Nanobody variants against a bacterial DUF1902 domain-containing protein

Target sequence: MERPTSHGVYEILAQWDREAGVWVAESEDVPGLVAEADSPNVLAQKLRTLIPELLELNGVPSDRTARFHVRYQHEDSDVLAF

Starting nanobody, numbered sequentially along the chain: QVQLVESGGGLVQAGGSLRLSCAASGFTSDDIVMGWYRQAPGKQRELVAAIVDDGSAAYADFVKGRFTISRGNAKNTVYLQMNSLSVEDTAVYYCATGSDVSILSSAMDYWGQGTQVTVSS

Structure prediction before any mutation:
């Protein structure tokens, strides 16, 4: 892992993709991961499996104190009609 | 029952590109992970990229943005677009599929016979 996490926390940003209708999660702390899901609950379940597996496959030593933290970002904007 | 057939391998110059394809037959409708794994002589088989049926993807660190995994419209086909190839990418590339979310090679149920990719300098 090129950028190890501070205090053993993997930071994940999940953004709502309006066109696809899904949450898309990526992380600089877990390079190569692109997780998608319809809901935060399903997304978290995928991350619980995919994060440790991808880290293992990339040779990152296991850390039993490691956690992940997901921020969910959904932004809307529209044109006002007067 | 599931049969995986890889295609698209071959000889390419360093810096070049190849597109691998994998088609599954005998597949009935289960959600699956499909992925590409490679094995060079004297090395262990290693993940290259995997994709879940909903579009979630994972890439090995050595890929470094050069490869892209994608799924075909029918969901029984997976592609690997490989760009900026180097001699270190020379290996047999295997397609694999599993009925679990896991991307570990031990979780894969079916494997193809592999397609050779050779990158010349």
């Amino acid at each position: 892992m090129e950028r190890p996490t501070s205090h053993g926390v993997y930071e994940i940003l999940a953004q709502w993709d309006r066109e696809a209708g899904v949450w898309v999660a990526e992380s600089e702390d877990v390079p190569g991961l692109v997780a998608e899901a319809d809901s935060p609950n399903v997304l978290a379940q995928k991350l619980r499996t995919l994060i440790p597996e991808l880290l293992e496959l990339n040779g990152v030593p296991s850390d039993r104190t490691a956690r992940f933290h997901v921020r969910y970002q959904h932004e809307d904007s529209d044109v006002l009609a007067f | 029952q599931v049969q995986l057939v890889e295609s698209g391998g071959g000889l390419v110059q360093a810096g070049g590109s190849l597109r691998l394809s994998c088609a599954a037959s005998g597949f009935t409708s289960d959600d699956i992970v499909m992925g590409w794994y490679r094995q060079a002589p004297g090395k262990q088989r290693e993940l290259v990229a995997a994709i879940v049926d909903d579009g979630s993807a994972a890439y090995a660190d050595f890929v470094k943005g050069r490869f892209t995994i994608s799924r075909g419209n029918a969901k029984n086909t997976v592609y690997l677009q490989m760009n900026s190839l180097s001699v270190e990418d020379t290996a047999v590339y295997y397609c694999a599929t599993g009925s679990d979310v896991s991307i570990l090679s031990s979780a894969m149920d079916y494997w193809g016979q592999g397609t050779q990719v050779t990158v010349s300098s």

All structures were computer models, and the effects on binding were predicted from them rather than measured.

Step 1. Ser102Lys, in the binder's CDR3, was predicted to be strongly deleterious. The serine had formed a hydrogen bond with Glu53 on a target helix, whereas the lysine variant could not be placed reliably. Although lysine complements glutamate in charge, it was probably too long for this site.

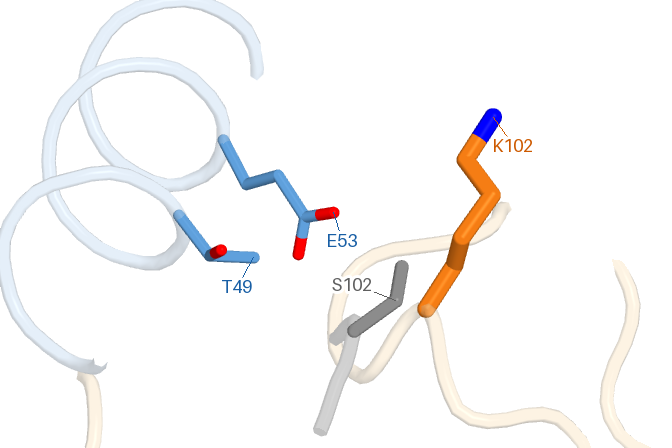
Ser102Lys is shown with the old side chain in gray, the new one in orange, and target Thr49 and Glu53 in blue. In every panel, a dashed line is a polar contact in that particular model; only those that persist from model to model count as bonds in the text.

Step 2. Ala58Leu, in CDR2, brought a large predicted loss of affinity. The alanine had rested against target Leu54, and no dependable binding mode emerged with leucine. A hydrophobic neighbor does not guarantee room, and this site may have accommodated little more than a methyl group.

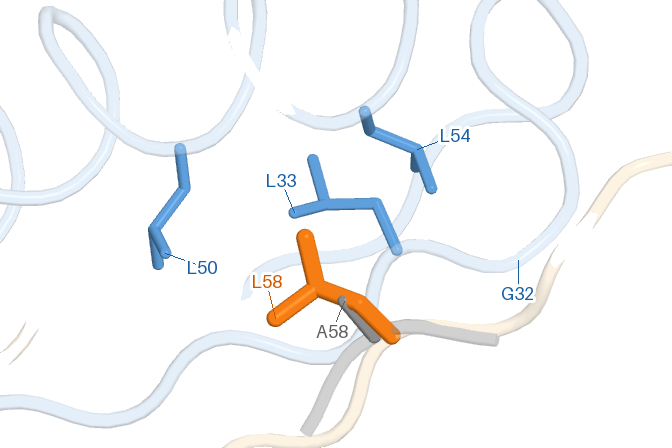
Ala58Leu is shown with target Gly32, Leu33, Leu50 and Leu54.

Step 3. Gly55Ile/Tyr59Pro/Val101Gly was expected to reduce affinity. Binder Gly55 had grazed target Val34 and Glu36, Tyr59 had shared a backbone hydrogen bond with target Gly32, and Val101 had touched target Thr49. Proline may have disturbed the backbone pairing, and glycine removed a contacting side chain, but the variant's placement was uncertain and the effects were inseparable.

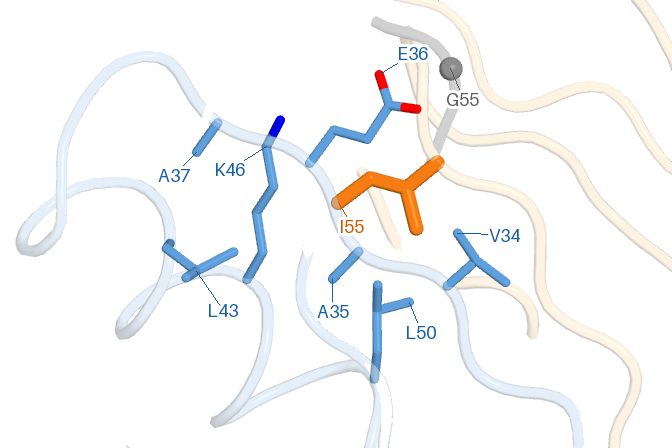
Gly55Ile is overlaid on the parent pose near target Val34, Glu36 and Lys46.

Step 4. With Ala58Asp, predicted affinity decreased sharply. The variant had no trustworthy pose, but a carboxylate would presumably be costly to bury against target Leu54. Together with the leucine result, this suggested a need for both small size and nonpolar character.

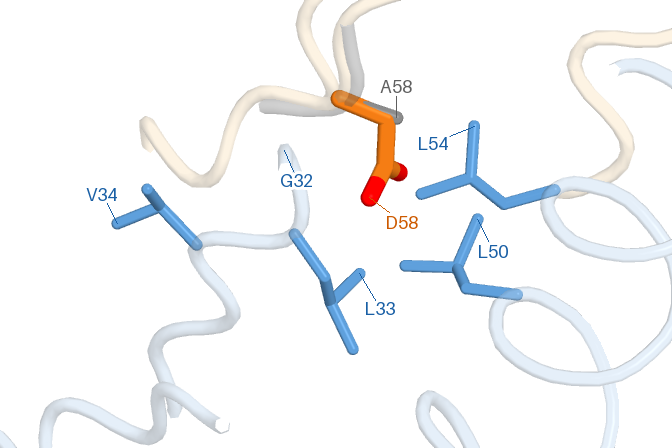
Ala58Asp is superimposed on the parent pose beside target Leu33, Leu50 and Leu54.

Step 5. Gly55Val/Ser56Ile/Ala57Leu was predicted to be deleterious. This CDR2 segment had followed a target strand, with binder Ser56 touching Ala35 and hydrogen bonding to the Glu36 backbone, and binder Ala57 pairing its backbone with that of Val34. The added bulk may have disrupted this alignment, though the complex was too uncertain to show how.

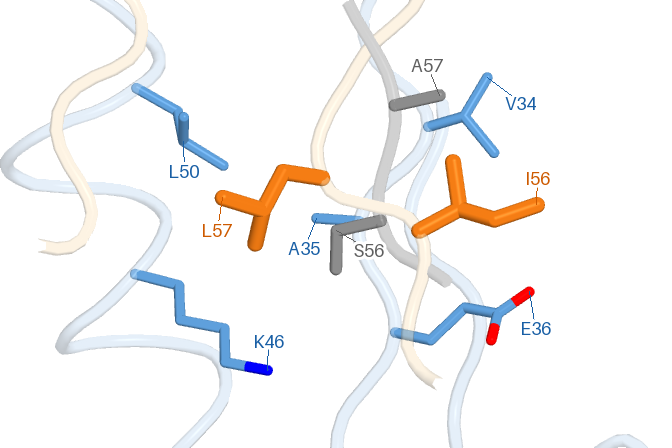
Ser56Ile and Ala57Leu appear with target Val34, Ala35 and Glu36.

Step 6. Asp31Ile, in CDR1, was expected to enhance affinity, and this variant replaced the starting design as the parent sequence. Neither residue made steady contact with the target. Elsewhere, binder Asp54, which had formed a salt bridge with target Lys46 in the starting design, gained packing against that lysine. Any benefit was probably indirect.

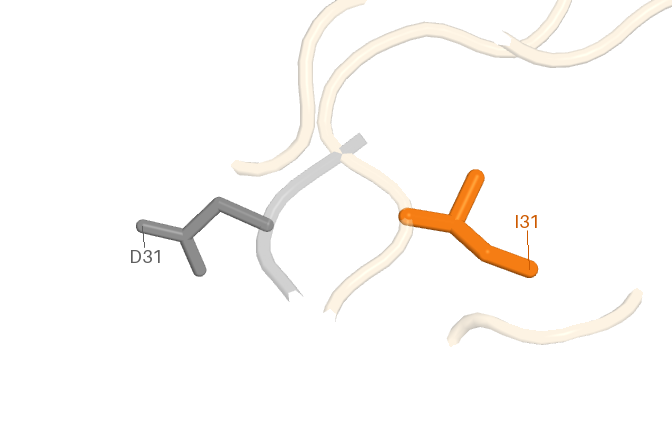
Asp31Ile is shown with the old binder overlaid on the new pose and no target residue close enough to draw.

Step 7. Ser56Phe produced a large predicted loss. The ring reached target Leu33, Ala35, Lys46 and Leu50, but the hydrogen bond to the backbone of target Glu36 disappeared. Broader nonpolar contact apparently could not replace a small, well-placed polar group.

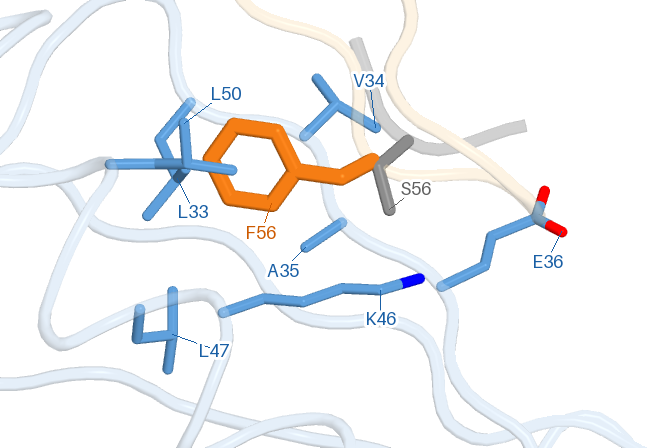
Ser56Phe is shown among target Leu33, Ala35, Glu36, Lys46 and Leu50.

Step 8. Ala57Met was predicted to be neutral and was not retained. Methionine preserved the backbone hydrogen bond with target Val34 and also lay against that residue. This position seemed to contribute mainly through its backbone, leaving some freedom in the side chain.

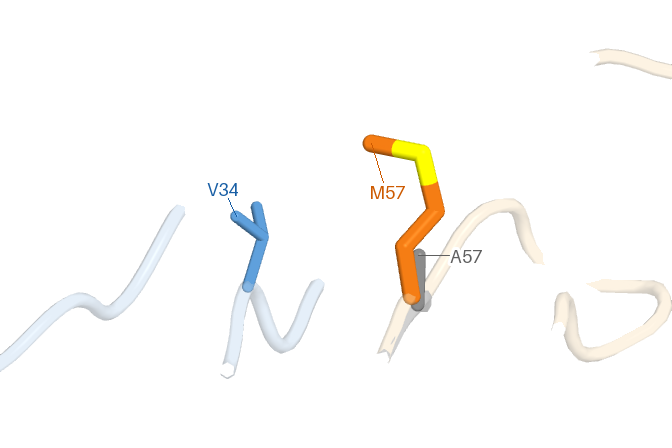
Ala57Met appears beside target Val34.

Step 9. Predicted affinity fell steeply with Ser102Thr. Threonine has a hydroxyl that could in principle bond to target Glu53 as serine had, yet no reliable complex was obtained. Its extra methyl group may have crowded the site or turned the hydroxyl away.

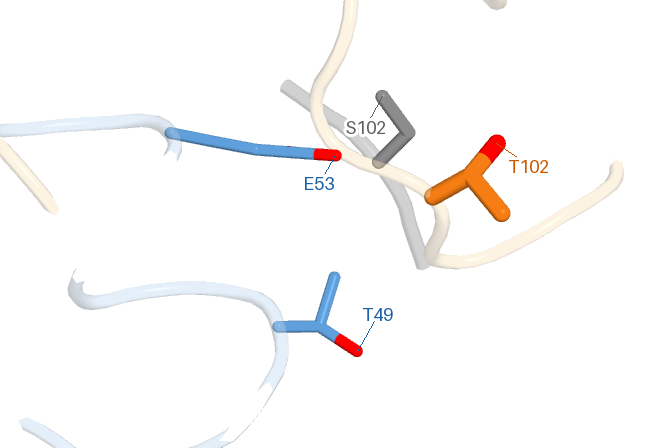
Ser102Thr is laid onto the parent pose with target Thr49 and Glu53.

Step 10. Val33Thr, in CDR1, gave a predicted gain and joined Asp31Ile in the parent sequence. Neither valine nor the similarly shaped but more polar threonine touched the target consistently, and binder Asp54 lost its packing against target Lys46. The contacts did not explain the improvement.

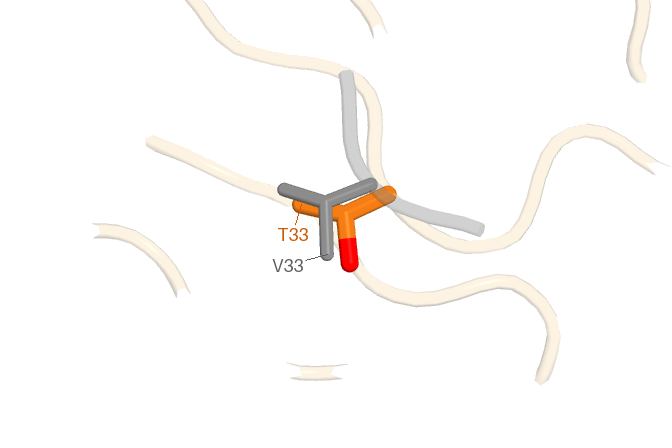
Val33Thr is shown with no target residue near enough to include.

Step 11. Ser102Met was expected to reduce affinity greatly. Methionine leaned against target Glu53 without the serine's hydrogen bond, and a new contact between binder Leu104 and target Glu56 did not compensate. The lysine, threonine and methionine results together suggested that the site required a compact, unbranched hydrogen-bond donor.

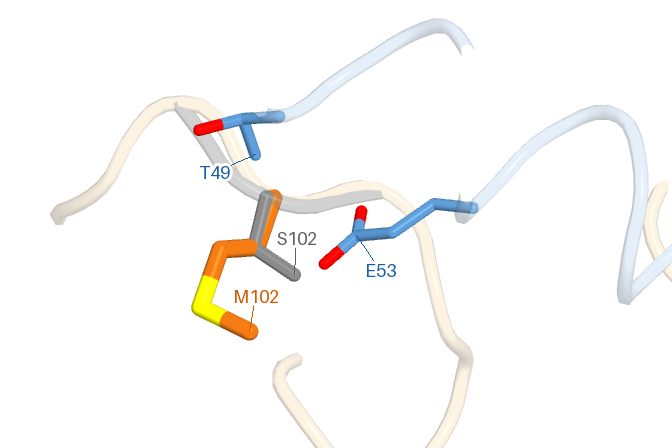
Ser102Met appears next to target Thr49 and Glu53.

Step 12. Val101Ile left predicted affinity about the same, so the parent sequence kept valine. In that parent, this CDR3 residue touched target Thr49 and Leu50, while isoleucine touched target Lys46 and Thr49. The slightly larger side chain seemed to trade comparable contacts along the helix.

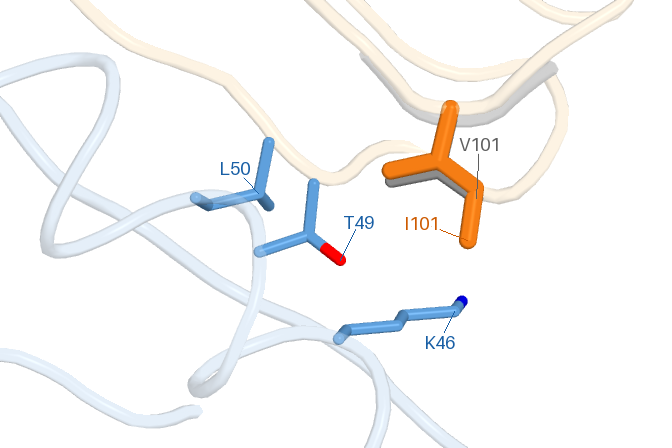
Val101Ile is shown with target Lys46, Thr49 and Leu50.

Step 13. Ser56Ile, this time alone, was predicted to be highly deleterious. Isoleucine met target Ala35, Leu43, Lys46 and Leu50, and binder Val52, Tyr59 and Val101 also gained contacts. As with phenylalanine, however, the hydrogen bond to the target Glu36 backbone was lost, again suggesting that serine's polar fit mattered more than extra packing.

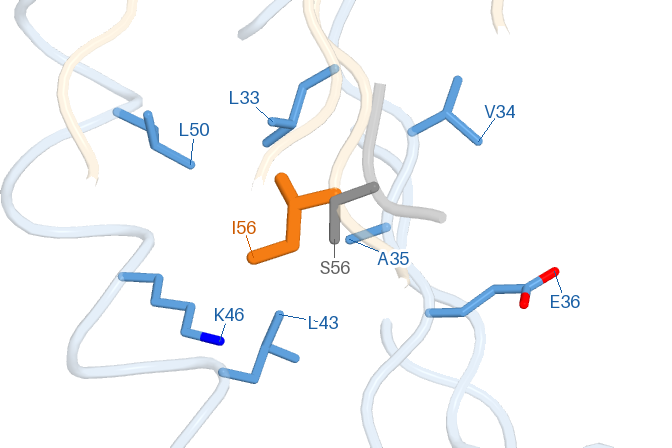
Ser56Ile is shown among target Ala35, Glu36, Leu43, Lys46 and Leu50.

Step 14. Gly55Trp/Tyr59His/Ile103Leu increased predicted affinity, and all three edits entered the parent sequence. Trp55 lay against target Glu36, which glycine had only brushed. His59 kept the backbone hydrogen bond to target Gly32 without tyrosine's packing. In CDR3, Leu103 retained contact with target Leu50 and Leu54 and a backbone hydrogen bond to target Glu53, but lost isoleucine's packing against target Glu53 and Leu57. The broad tryptophan ring may have helped, although no edit was tested alone.

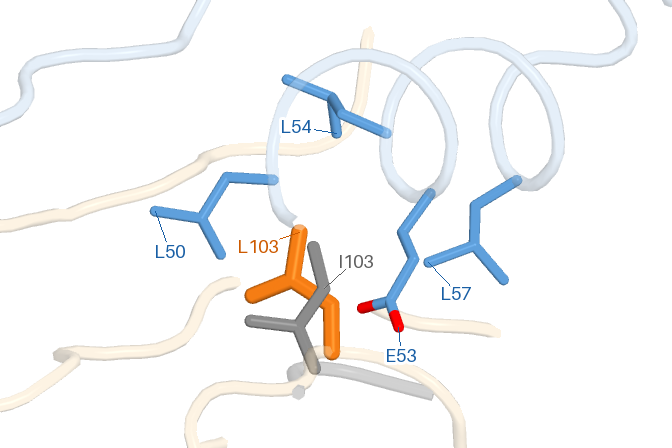
Ile103Leu appears with target Leu50, Glu53, Leu54 and Leu57.

Step 15. A large predicted loss followed Asp53Pro in CDR2. In the parent sequence, binder Asp53 now held the salt bridge to target Lys46, whereas proline offered that lysine only a backbone hydrogen bond. Binder Asp54 took over the bridge and Val52 and Leu103 gained packing, but Trp55 lost its contact with target Glu36. Proline's rigidity may have distorted the loop.

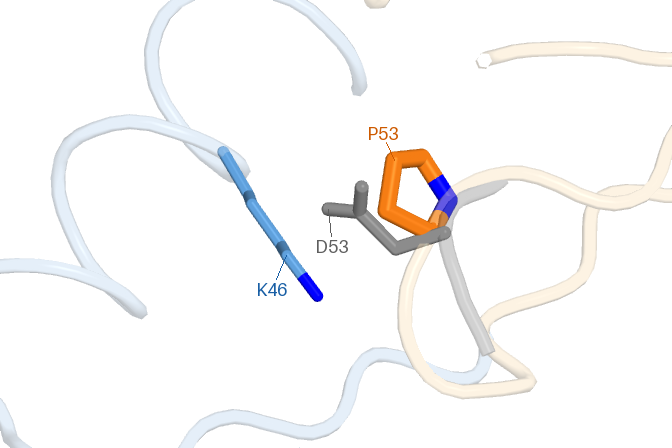
Asp53Pro is shown beside target Lys46.

Step 16. Ser56Tyr/Ala57Phe/Leu104Tyr was expected to reduce affinity markedly. The aromatic rings replaced CDR2 residues along the target strand and a CDR3 leucine that had rested on target Glu53 and Leu57. No convincing pose resulted. Losing binder Ser56 was a plausible cause, given the earlier single edits, but the others could have contributed.

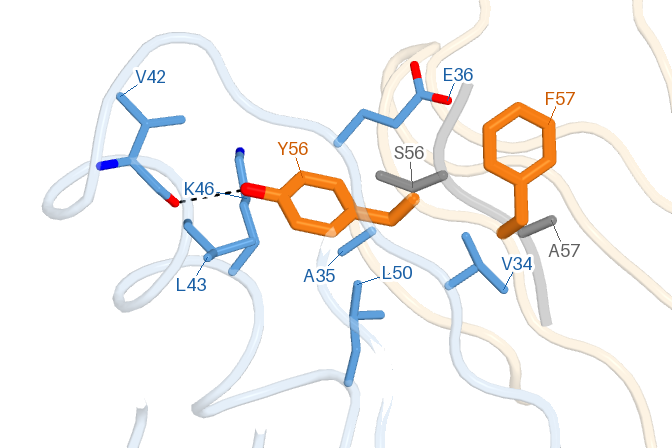
Ser56Tyr and Ala57Phe appear with target Val34, Ala35, Glu36 and Lys46.

Step 17. Trp55Glu was predicted to be neutral and was not carried forward. Glutamate still touched target Glu36, despite lying near the like charges of that residue and target Asp38, and binder Val52 gained contact with target Leu50. An aromatic ring therefore seemed unnecessary here, which argued against crediting step 14 to tryptophan specifically.

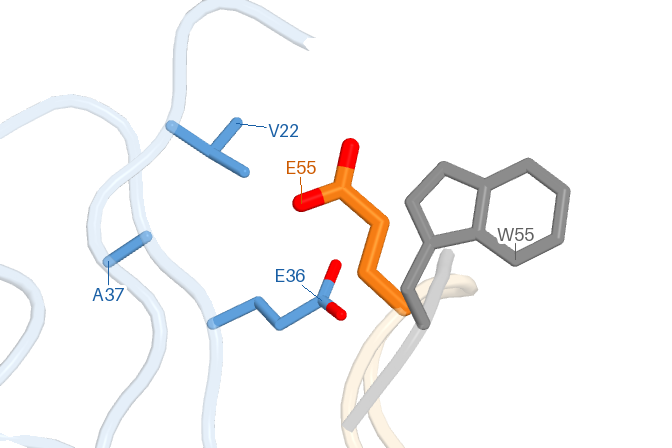
Trp55Glu is shown near target Val22, Glu36 and Ala37.

Step 18. With Asp53Glu/Trp55Phe/Ala58Lys, predicted affinity decreased greatly. The parent residues had contacted target Lys46, Glu36 and Leu54, respectively, and the variant could not be positioned with confidence. The first two edits preserved charge or aromatic character, so the long, charged lysine at binder position 58 was the likeliest cause, though it was not isolated.

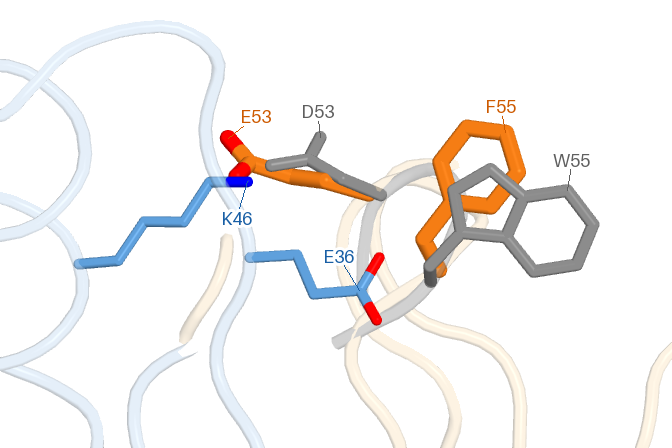
Trp55Phe and Asp53Glu are overlaid on the parent pose with target Glu36 and Lys46.

The best design overall came from step 14 and carried Asp31Ile/Val33Thr/Gly55Trp/Tyr59His/Ile103Leu. Its predicted affinity was far better than that of the starting nanobody, and its interface was modelled with moderate confidence.

Final sequence: QVQLVESGGGLVQAGGSLRLSCAASGFTSDIITMGWYRQAPGKQRELVAAIVDDWSAAHADFVKGRFTISRGNAKNTVYLQMNSLSVEDTAVYYCATGSDVSLLSSAMDYWGQGTQVTVSS

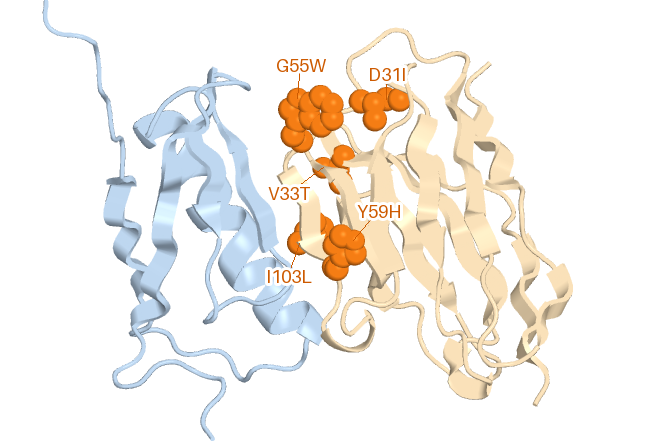
The final complex is shown with the target in pale blue, the binder in pale orange, and side chains that differ from the start as orange spheres.

The predictions favored a binder that engaged both the target's strand and its helical surface. Along the strand and adjoining loop, binder positions 57 and 59 supplied backbone hydrogen bonds to target Val34 and Gly32, while the small, polar Ser56 bonded to the target Glu36 backbone. On the helical side, the preferred arrangement placed serine at binder position 102 against target Glu53, alanine at 58 against target Leu54, and a CDR2 aspartate near target Lys46. The binder's nonpolar Leu47, Val101, Leu103 and Leu104 covered the patch around target Leu50, Leu54 and Leu57, and framework Asp61 contacted target Asn58.

Binder positions 55, 57 and 101 tolerated some variation, and Ile31 and Thr33 were favored without steady target contact. The predictions argued against enlarging Ser56 or Ser102, adding bulk or charge at Ala58, placing proline at binder position 53, or giving up the serines' hydrogen bonds for more hydrophobic contact.